# Side-chain replacements in a minibinder against a DUF2239 family protein

Target, a DUF2239 family protein from Caulobacteraceae: MTEASYSLFEGHHRLAQGEMAALAAVARAALARDPNTSFRVFDDVTGERVDLAMTPAPRSVGRPKLGVVAKEVSLLPRHWEWLAAQQGGPSAALRRLVETARRDPATVRKDALNAAYRFVGDMAGDLAGFEEASRALFGDDRDGFLAHTQDWPVDVRGQALRMLGWA

Starting binder: GLSEAEKEELREEREELVEEVEEKLEEVDEADESGSITRPQYYFLAFNLKFLKKEIIKTYNKAIAQ

Predicted complex (target, then binder):
């Protein structure tokens, strides 16, 4: 079972990495020393900036169980016909197709590149080399990215490299 | 396999979807030039639209080849 992992940044320095509760503890200590400091927190997998949960997590019903949620989608008539013929019916067939698609290596790589784009855009968008580094990401070009990020703050560059699998 | 009429329908669908993505790419370029989006937003959007275009072409070419 993999716990969600986050990174806490104060400016360009990573203060902590791990579960949200651990990051909250580090952030509370930093705010006690300097109430005007500010943070950015990123999901290590998605690169999305997230809110830091400074208060204790509410007592929850435990880890949510994976359940289905109904949503409406439109597909071509031939797609519905094919899905209706599949083992378990359209919903089960779509779930299997989605799970297969999520594991496709090209999709997995695209997701990693998107995580890097989100993080780099947020943390390095005004740094020298951002444009060139972003273009290197377009081509999945490790050498180009390294060449154009040499002067970036070490914790920012290191986080991007970890997300890209180039560390 | 697919009939020739079915293959032609798939080719037309492929071209329509590619054209839609290219129109979106042009809109992203215009938004970038006008300052309506940031440079990081530009790179994220452009990358994802180009990836989508590749996926459309790959998917439809496979289907047509059957």
């Amino acid at each position: 079972m993999t716990e969600a992992s986050y990174s806490l940044f104060e400016g360009h320095h990573r203060l902590a990495q791990g579960e949200m509760a651990a990051l909250a503890a580090v952030a509370r200590a930093a705010l006690a020393r300097d109430p005007n400091t500010s943070f950015r927190v990123f999901d290590d997998v998605t690169g999305e900036r997230v809110d830091l949960a400074m208060t204790p997590a509410p007592r929850s019903v435990g880890r949510p169980k994976l359940g289905v949620v109904a949503k409406e989608v439109s597909l071509l008539p031939r797609h519905w016909e094919w899905l209706a013929a599949q083992q378990g019916g359209p919903s089960a067939a779509l779930r299997r197709l989605v799970e297969t698609a999520r594991r496709d290596p090209a999709t997995v790589r695209k997701d990693a590149l998107n995580a890097a784009y989100r993080f780099v855009g947020d943390m390095a968008g005004d740094l020298a080399g951002f444009e060139e580094a972003s273009r290197a990401l377009f081509g999945d070009d490790r050498d180009g990215f390294l060449a154009h990020t040499q002067d970036w703050p070490v914790d920012v560059r290191g986080q991007a490299l970890r997300m890209l699998g180039w560390a | 396999g697919l009939s020739e009429a079915e293959k032609e329908e798939l080719r037309e669908e492929r071209e329509e979807l590619v054209e839609e993505v290219e129109e979106k790419l042009e809109e992203v370029d215009e938004a970038d030039e006008s300052g309506s989006i940031t440079r990081p937003q530009y790179y994220f959007l452009a990358f994802n639209l180009k990836f989508l275009k590749k996926e459309i072409i790959k998917t439809y070419n496979k289907a047509i080849a059957q």

The site is largely helical, running from target Lys110 through Leu113, Asn114 and Tyr117 to Phe130, Glu131, Ser134, Arg135 and Phe138. The starting binder lays its second helix across this surface, while Glu13 on its first helix forms a salt bridge with target Arg78. The binder has 66 residues, so any higher number belongs to the target.

All structures and binding outcomes here are computational predictions, and none comes from an assay. Each variant is made from the working design, the best so far, and its replacements are carried forward only if predicted binding improves.

## Glu13 to Thr, Phe47 to Leu and Phe51 to Leu

Replacing Glu13 with Thr and both Phe47 and Phe51 with Leu greatly reduces predicted binding. The variant cannot be placed reliably on the target. It gives up the acid that pairs with Arg78, the Phe47 ring lying among Lys110, Leu113, Asn114, Tyr117 and Phe138, and the Phe51 ring against Lys110. Any of these losses could matter.

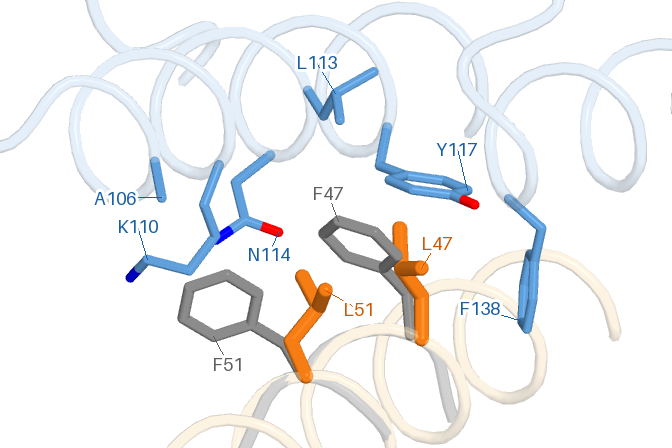
Phe47 to Leu and Phe51 to Leu near target Lys110, Leu113, Tyr117 and Phe138, with old side chains gray, new ones orange and target residues blue. Each close-up shows one of several predicted models, with close polar atoms joined by dashes; the description keeps to bonds found in a majority of the models.

## Lys50 to Asn and Lys62 to Glu

With Lys50 changed to Asn and Lys62 to Glu, predicted binding is improved, and this variant becomes the working design. Asn50 rests against target Phe138 as the lysine did, and position 62 makes no lasting contact in either form. A more negative binder may suit a site bearing Lys110 and Arg135, but the contacts themselves do not explain the gain.

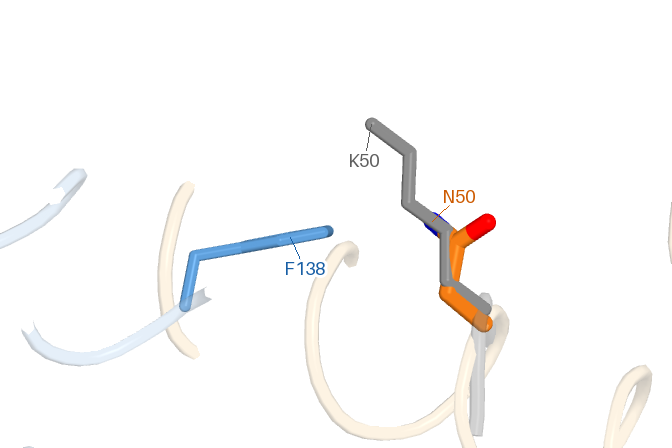
Lys50 to Asn beside target Phe138.

## Phe51 to Met

Changing Phe51 to Met alone reduces predicted binding sharply. The ring lies against target Lys110, whereas methionine finds no stable partner. Elsewhere, Tyr43 loses its hydrogen bond to Arg135, Phe47 leaves Tyr117 and Asn50 leaves Phe138. A flat, rigid ring on the lysine's hydrocarbon stem probably steadies the helix better than a flexible chain can.

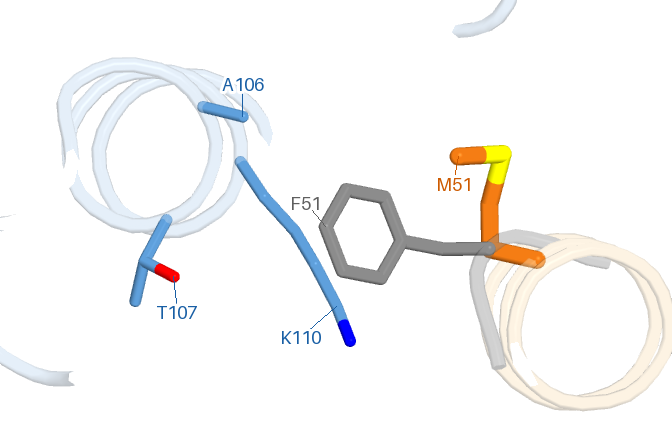
Phe51 to Met near target Ala106, Thr107 and Lys110.

## Ala46 to Phe

Predicted binding is reduced when Ala46 becomes Phe. The alanine only grazes target Phe138, and the larger ring gains no firm contact. Tyr43 comes away from Tyr117, Phe130 and Ser134, while Phe47 meets Arg135 and hydrogen bonds form from the Pro40 backbone to Tyr117 and from Asn48 to Lys110. The added bulk seems to shift the helix into a less favorable position.

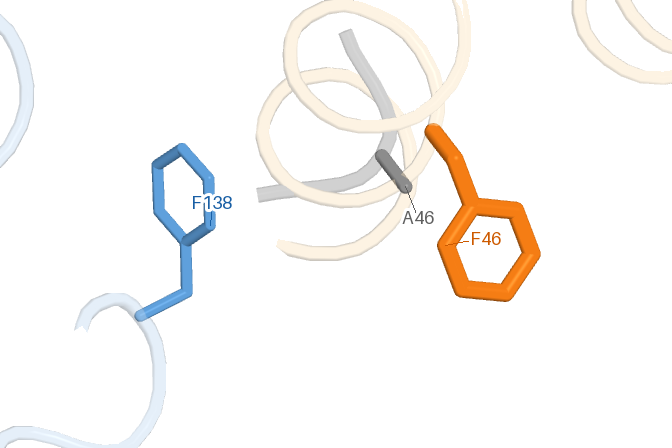
Ala46 to Phe beside target Phe138.

## Arg39 to Pro

Replacing Arg39 with Pro improves predicted binding, and the proline is carried forward. The salt bridge with target Glu131 gives way to simple packing. Neighboring Pro40 gains Tyr117, Glu131 and Ser134 while leaving Gly121, and Tyr43 leaves Tyr117 and Phe130. Proline is well tolerated at the beginning of a helix, and the reseating of Pro40 may outweigh the lost charge pair.

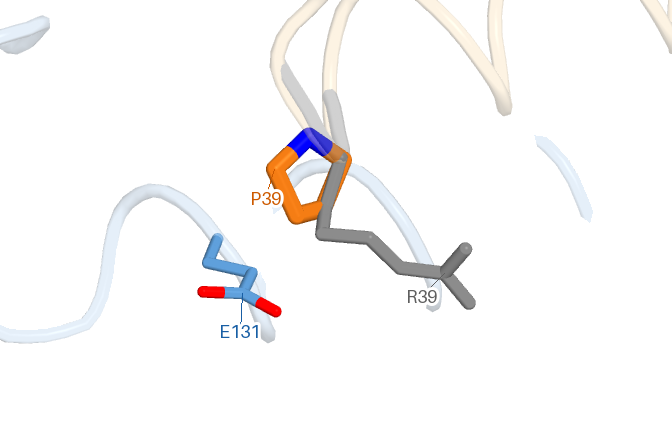
Arg39 to Pro beside target Glu131.

## Glu9 to Gln, Glu13 to Lys and Phe51 to Tyr

Together, Glu9 to Gln, Glu13 to Lys and Phe51 to Tyr leave predicted binding much reduced. In the working design it is Glu9 that pairs with target Arg78, while Glu13 brushes Leu76. Gln9 loses that salt bridge, and Lys13 brings a positive charge near the arginine. Tyr51 keeps the packing on Ala106 and Lys110 and adds a hydrogen bond to Thr107. Charge repulsion is a plausible cause, although the tyrosine is not cleared.

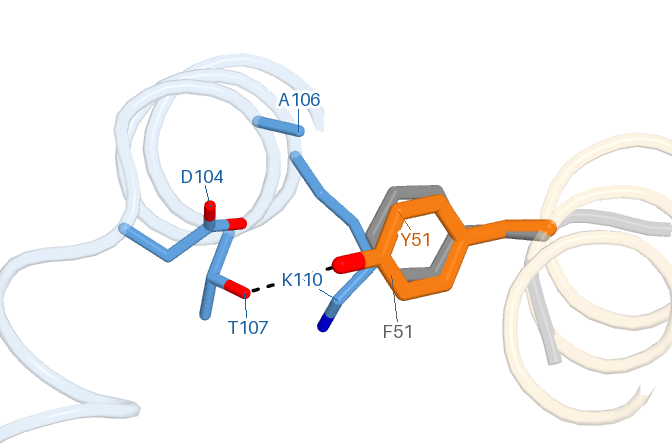
Phe51 to Tyr near target Asp104, Ala106, Thr107 and Lys110.

## Glu8 to Gln and Glu55 to Met

After Glu8 to Gln and Glu55 to Met, predicted binding is essentially unchanged, so neither is kept. Position 8 has no regular partner before or after, and Met55 loses only a glancing contact with target Thr107. Both appear peripheral to the interface.

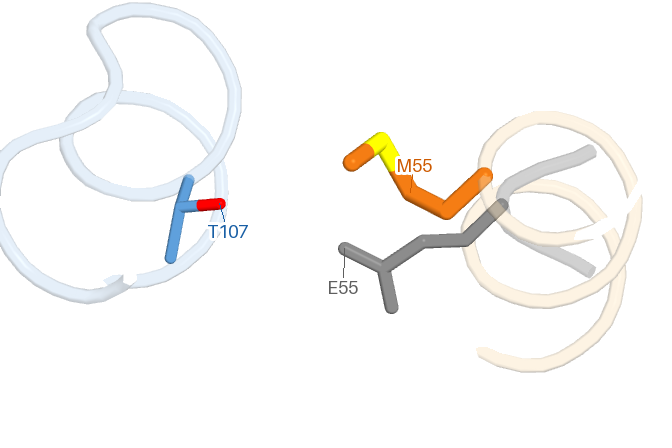
Glu55 to Met near target Thr107.

## Pro40 to Leu, Tyr43 to Pro and Phe51 to Leu

Combining Pro40 to Leu, Tyr43 to Pro and Phe51 to Leu greatly reduces predicted binding. No dependable complex emerges. The working design sets Pro40 against target Tyr117, Phe130, Glu131 and Ser134, Tyr43 against Ser134, Arg135 and Phe138, and Phe51 against Ala106 and Lys110. Besides disturbing this packing, the variant puts a proline farther into the helix, where it may break backbone hydrogen bonding.

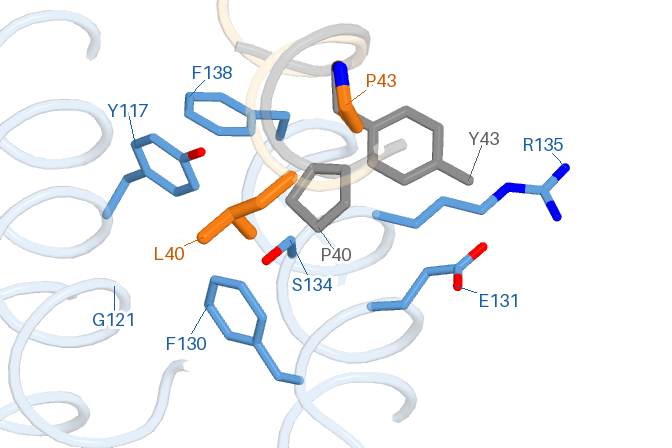
Pro40 to Leu and Tyr43 to Pro near target Tyr117, Phe130, Ser134, Arg135 and Phe138.

## Phe47 to Val

Predicted binding is severely reduced by the single replacement of Phe47 with Val. The phenylalanine spans target Lys110, Leu113 and Phe138, and without it the model finds no convincing bound arrangement. Valine is probably too short to fill this hydrophobic space, and its branching near the backbone is less suited to a helix.

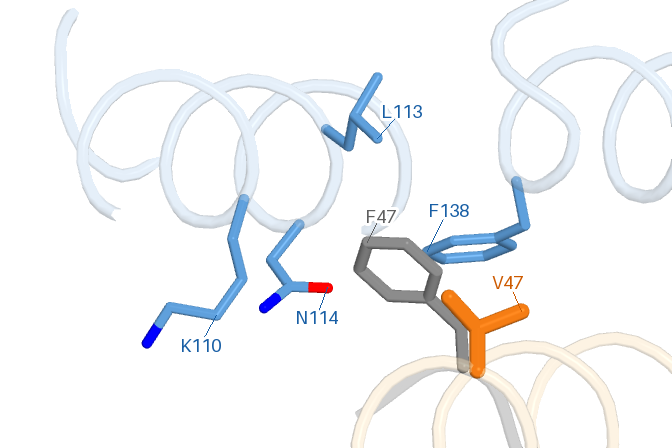
Phe47 to Val near target Lys110, Leu113, Asn114 and Phe138.

## Pro39 to Arg, Leu52 to Glu and Thr59 to Val

The variant with Pro39 to Arg, Leu52 to Glu and Thr59 to Val has improved predicted binding and becomes the working design. The restored arginine packs against target Glu131, as the proline did, without recovering its salt bridge. Positions 52 and 59 have no persistent target contact before or after. Because these two are all that separate this design from the earlier one bearing Arg39, one or both probably help indirectly, perhaps through the binder's fold or charge.

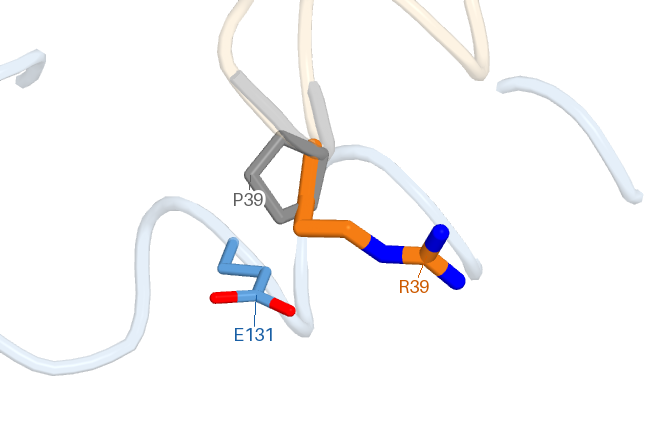
Pro39 to Arg beside target Glu131.

## Pro40 to Leu, Tyr43 to Val and Tyr60 to Glu

Replacing Pro40 with Leu, Tyr43 with Val and Tyr60 with Glu reduces predicted binding drastically. The binder's placement becomes uncertain. In the working design, Pro40 both packs into the site and accepts a backbone hydrogen bond from target Tyr117, and Tyr43 covers Ser134, Arg135 and Phe138. Tyr60 only skims Arg78, so the first two replacements are likelier causes, though Tyr60 could also support the fold.

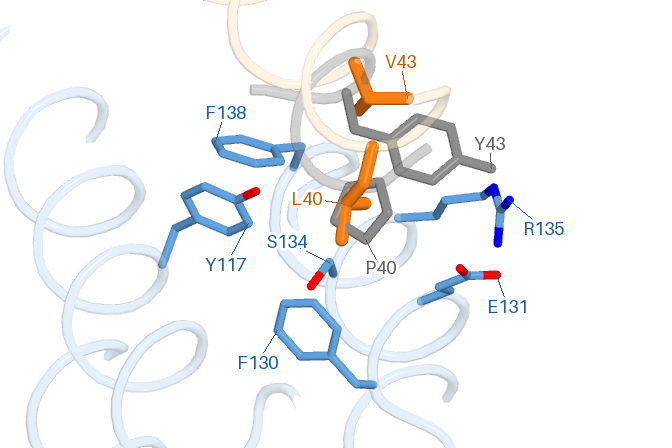
Pro40 to Leu and Tyr43 to Val near target Tyr117, Phe130, Ser134, Arg135 and Phe138.

## Glu13 to Ile, Arg39 to Lys and Tyr60 to Lys

With Glu13 to Ile, Arg39 to Lys and Tyr60 to Lys, predicted binding is reduced. Glu13, once more paired with target Arg78 in the working design, gives way to an isoleucine that leans on Leu76. Lys39 preserves the packing on Glu131, and Lys60 loses the faint touch on Arg78. The new hydrophobic contact may be a poor exchange for the salt bridge.

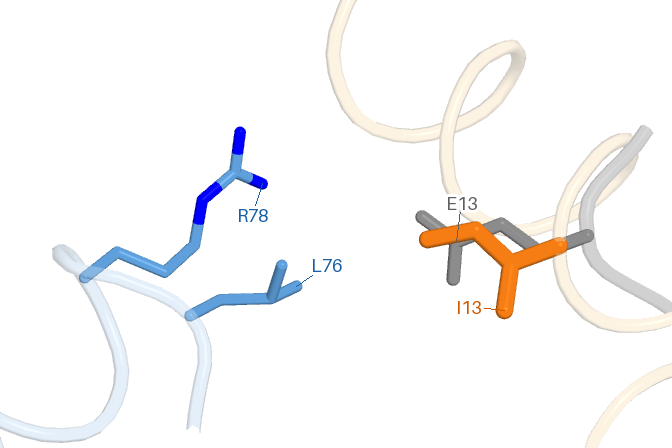
Glu13 to Ile near target Leu76 and Arg78.

## Phe44 to Asp

On its own, Phe44 to Asp greatly reduces predicted binding. The ring lies against target Asn114, Tyr117 and Phe138, whereas the aspartate variant has no credible docked position. A short, charged side chain cannot cover these aromatic neighbors, and burying it would probably cost favorable contacts with water.

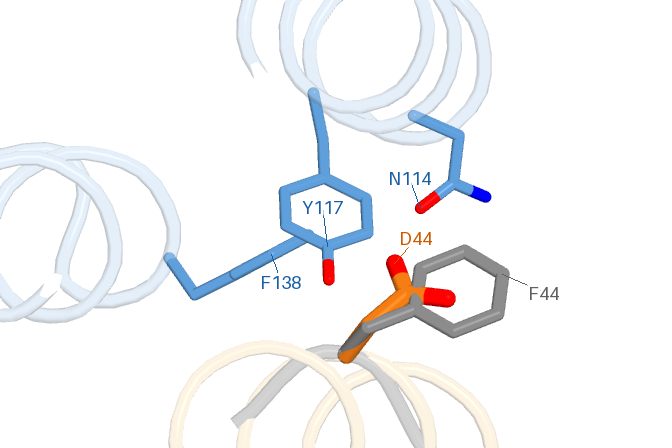
Phe44 to Asp near target Asn114, Tyr117 and Phe138.

## Glu13 to Asp, Phe44 to Tyr and Phe47 to His

Predicted binding is reduced when Glu13 becomes Asp, Phe44 Tyr and Phe47 His. Asp13 touches target Leu76 instead of pairing with Arg78, while Tyr44 retains the phenylalanine's partners. His47 stays against Phe138 and hydrogen bonds to its backbone, but lets go of Lys110 and Leu113. The smaller, more polar ring and the missing salt bridge may each contribute.

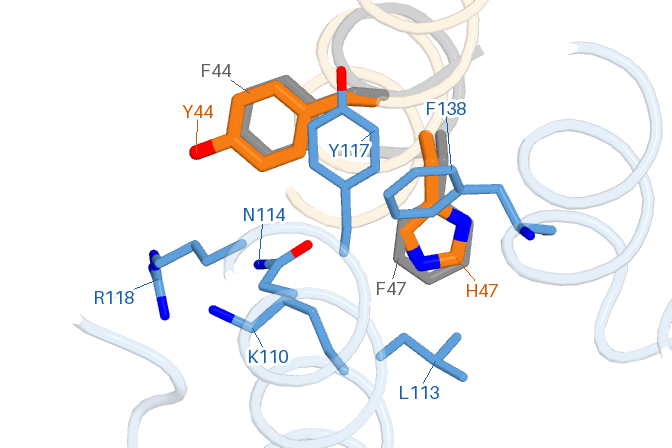
Phe44 to Tyr and Phe47 to His near target Lys110, Leu113, Tyr117 and Phe138.

## Arg14 to Lys and Val59 to Ser

Changing Arg14 to Lys and Val59 to Ser reduces predicted binding. Neither position engages the target in either form, yet Glu13 loses its salt bridge with Arg78 and Tyr43 gains a hydrogen bond to Arg135. The effect appears indirect, possibly arising from how the binder's helices sit together.

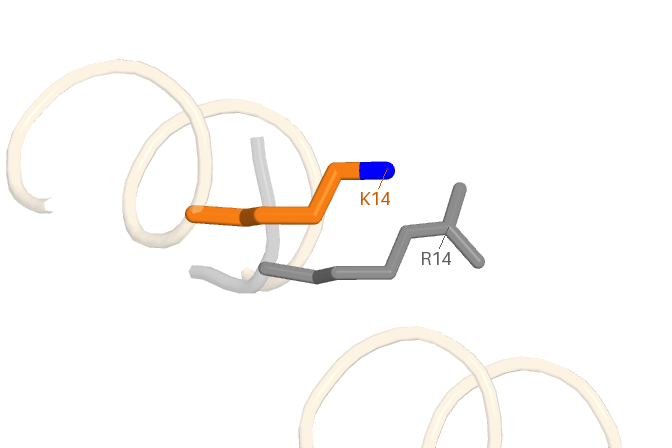
Arg14 to Lys, with no target residue close enough to draw.

## Pro40 to Ile, Gln41 to Met and Phe44 to Glu

The combination of Pro40 to Ile, Gln41 to Met and Phe44 to Glu leaves predicted binding strongly reduced. The backbone hydrogen bonds from positions 40 and 41 to target Tyr117 disappear, and Ile40 no longer reaches Ser134. Glu44 loses Asn114 and sets a charge against Tyr117 and Phe138, which may be costly, as with aspartate. Tyr43 leaves Phe138 and gains a hydrogen bond to Glu131.

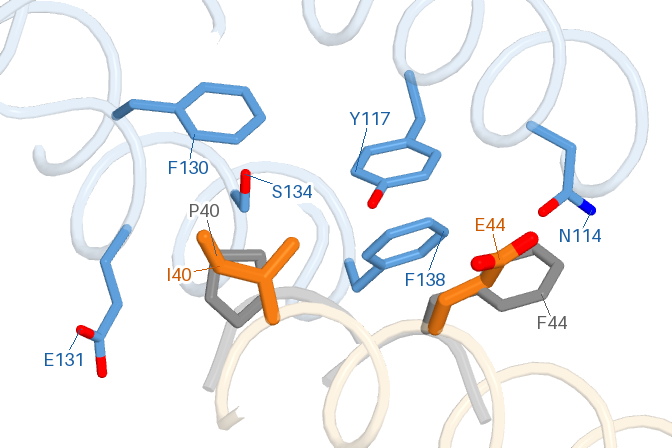
Pro40 to Ile and Phe44 to Glu near target Asn114, Tyr117, Phe130, Ser134 and Phe138.

## Glu13 to Asp, Gln41 to Leu and Tyr43 to Val

Glu13 to Asp, Gln41 to Leu and Tyr43 to Val together reduce predicted binding by a wide margin. Here Asp13 keeps the salt bridge with target Arg78, joined by Glu9, and Leu41 keeps the backbone bond to Tyr117. Val43, however, holds Phe138 but loses Ser134 and Arg135. Pro40 also stops packing on Tyr117, and Arg39 approaches the like-charged Arg135. The missing tyrosine ring is the likeliest cause, though it is not tested alone.

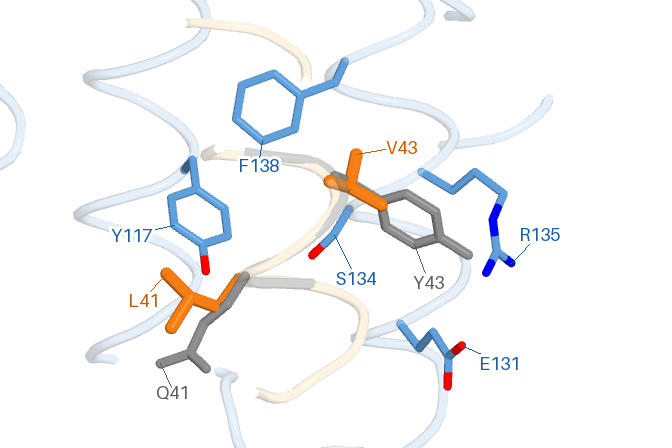
Tyr43 to Val and Gln41 to Leu near target Tyr117, Ser134, Arg135 and Phe138.

## Glu13 to Trp, Arg39 to Asn and Asn48 to Gln

When Glu13 becomes Trp, Arg39 Asn and Asn48 Gln, predicted binding is greatly reduced. No trustworthy complex is found. The replaced residues supply the salt bridge to target Arg78, packing on Glu131 and a hydrogen bond to Asn114, respectively. Tryptophan cannot pair charges and glutamine may be too long for that hydrogen bond, but the effects cannot be separated.

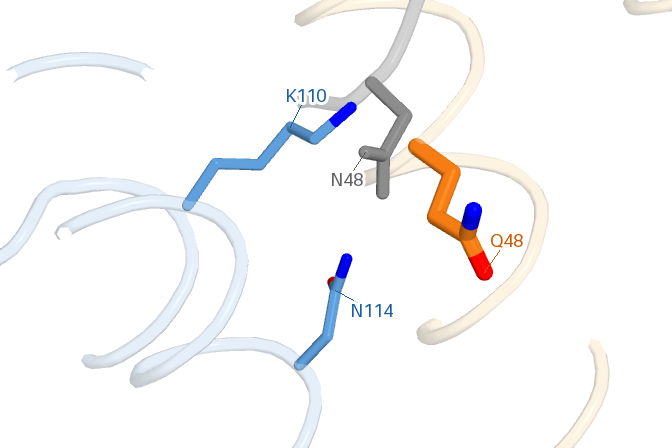
Asn48 to Gln near target Lys110 and Asn114.

## Ser36 to Ala and Lys54 to Glu

Replacing Ser36 with Ala and Lys54 with Glu leaves predicted binding about the same, and the working design stands. Neither the loop position 36 nor position 54 on the second helix holds a target contact before or after. Extra negative charge evidently does not guarantee a gain.

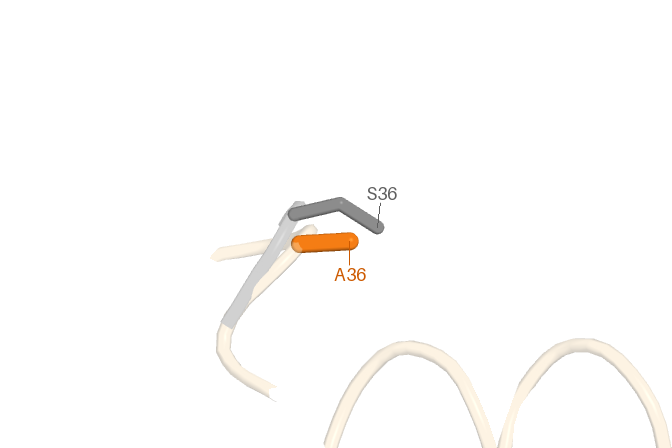
Ser36 to Ala, with no target residue close enough to draw.

## The final design and what the target favors

The best design overall carries Lys50 to Asn, Leu52 to Glu, Thr59 to Val and Lys62 to Glu, with Arg39 restored. Its predicted binding is greatly improved over the start, and its interface is modelled with confidence.

Final binder: GLSEAEKEELREEREELVEEVEEKLEEVDEADESGSITRPQYYFLAFNLNFEKKEIIKVYNEAIAQ

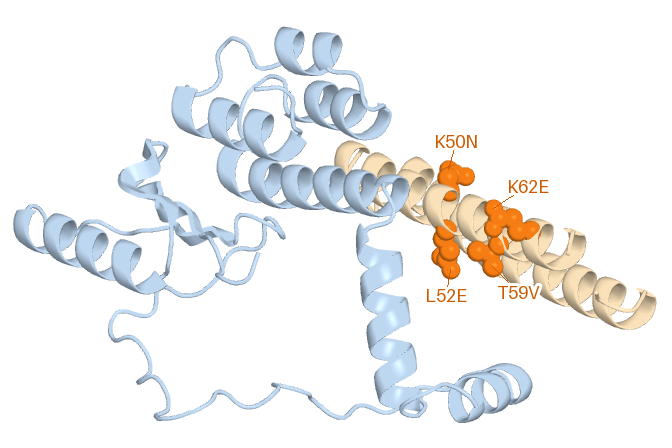
The final complex, with the target pale blue, the binder pale orange and side chains that differ from the start as orange spheres.

The predictions favor an aromatic face on the binder's second helix. Single replacements give the firmest support: Phe44 against target Tyr117 and Phe138, Phe47 across Lys110, Leu113 and Phe138, and Phe51 against Ala106 and Lys110. Combined replacements suggest also keeping the compact Pro40 beside Tyr117 and Phe130, the Tyr43 ring over Ser134 and Arg135, the short amide of Asn48 for Asn114, and an acid on the first helix within reach of Arg78. Position 39 accommodates either arginine or proline.

The predictions disfavor acids at position 44, nonaromatic side chains at 43, 47 or 51, bulk at 46 and, less certainly, positive charge facing Arg78. The lasting gains come from positions with little or no target contact, so the favored course is to preserve the aromatic face and vary the residues around it.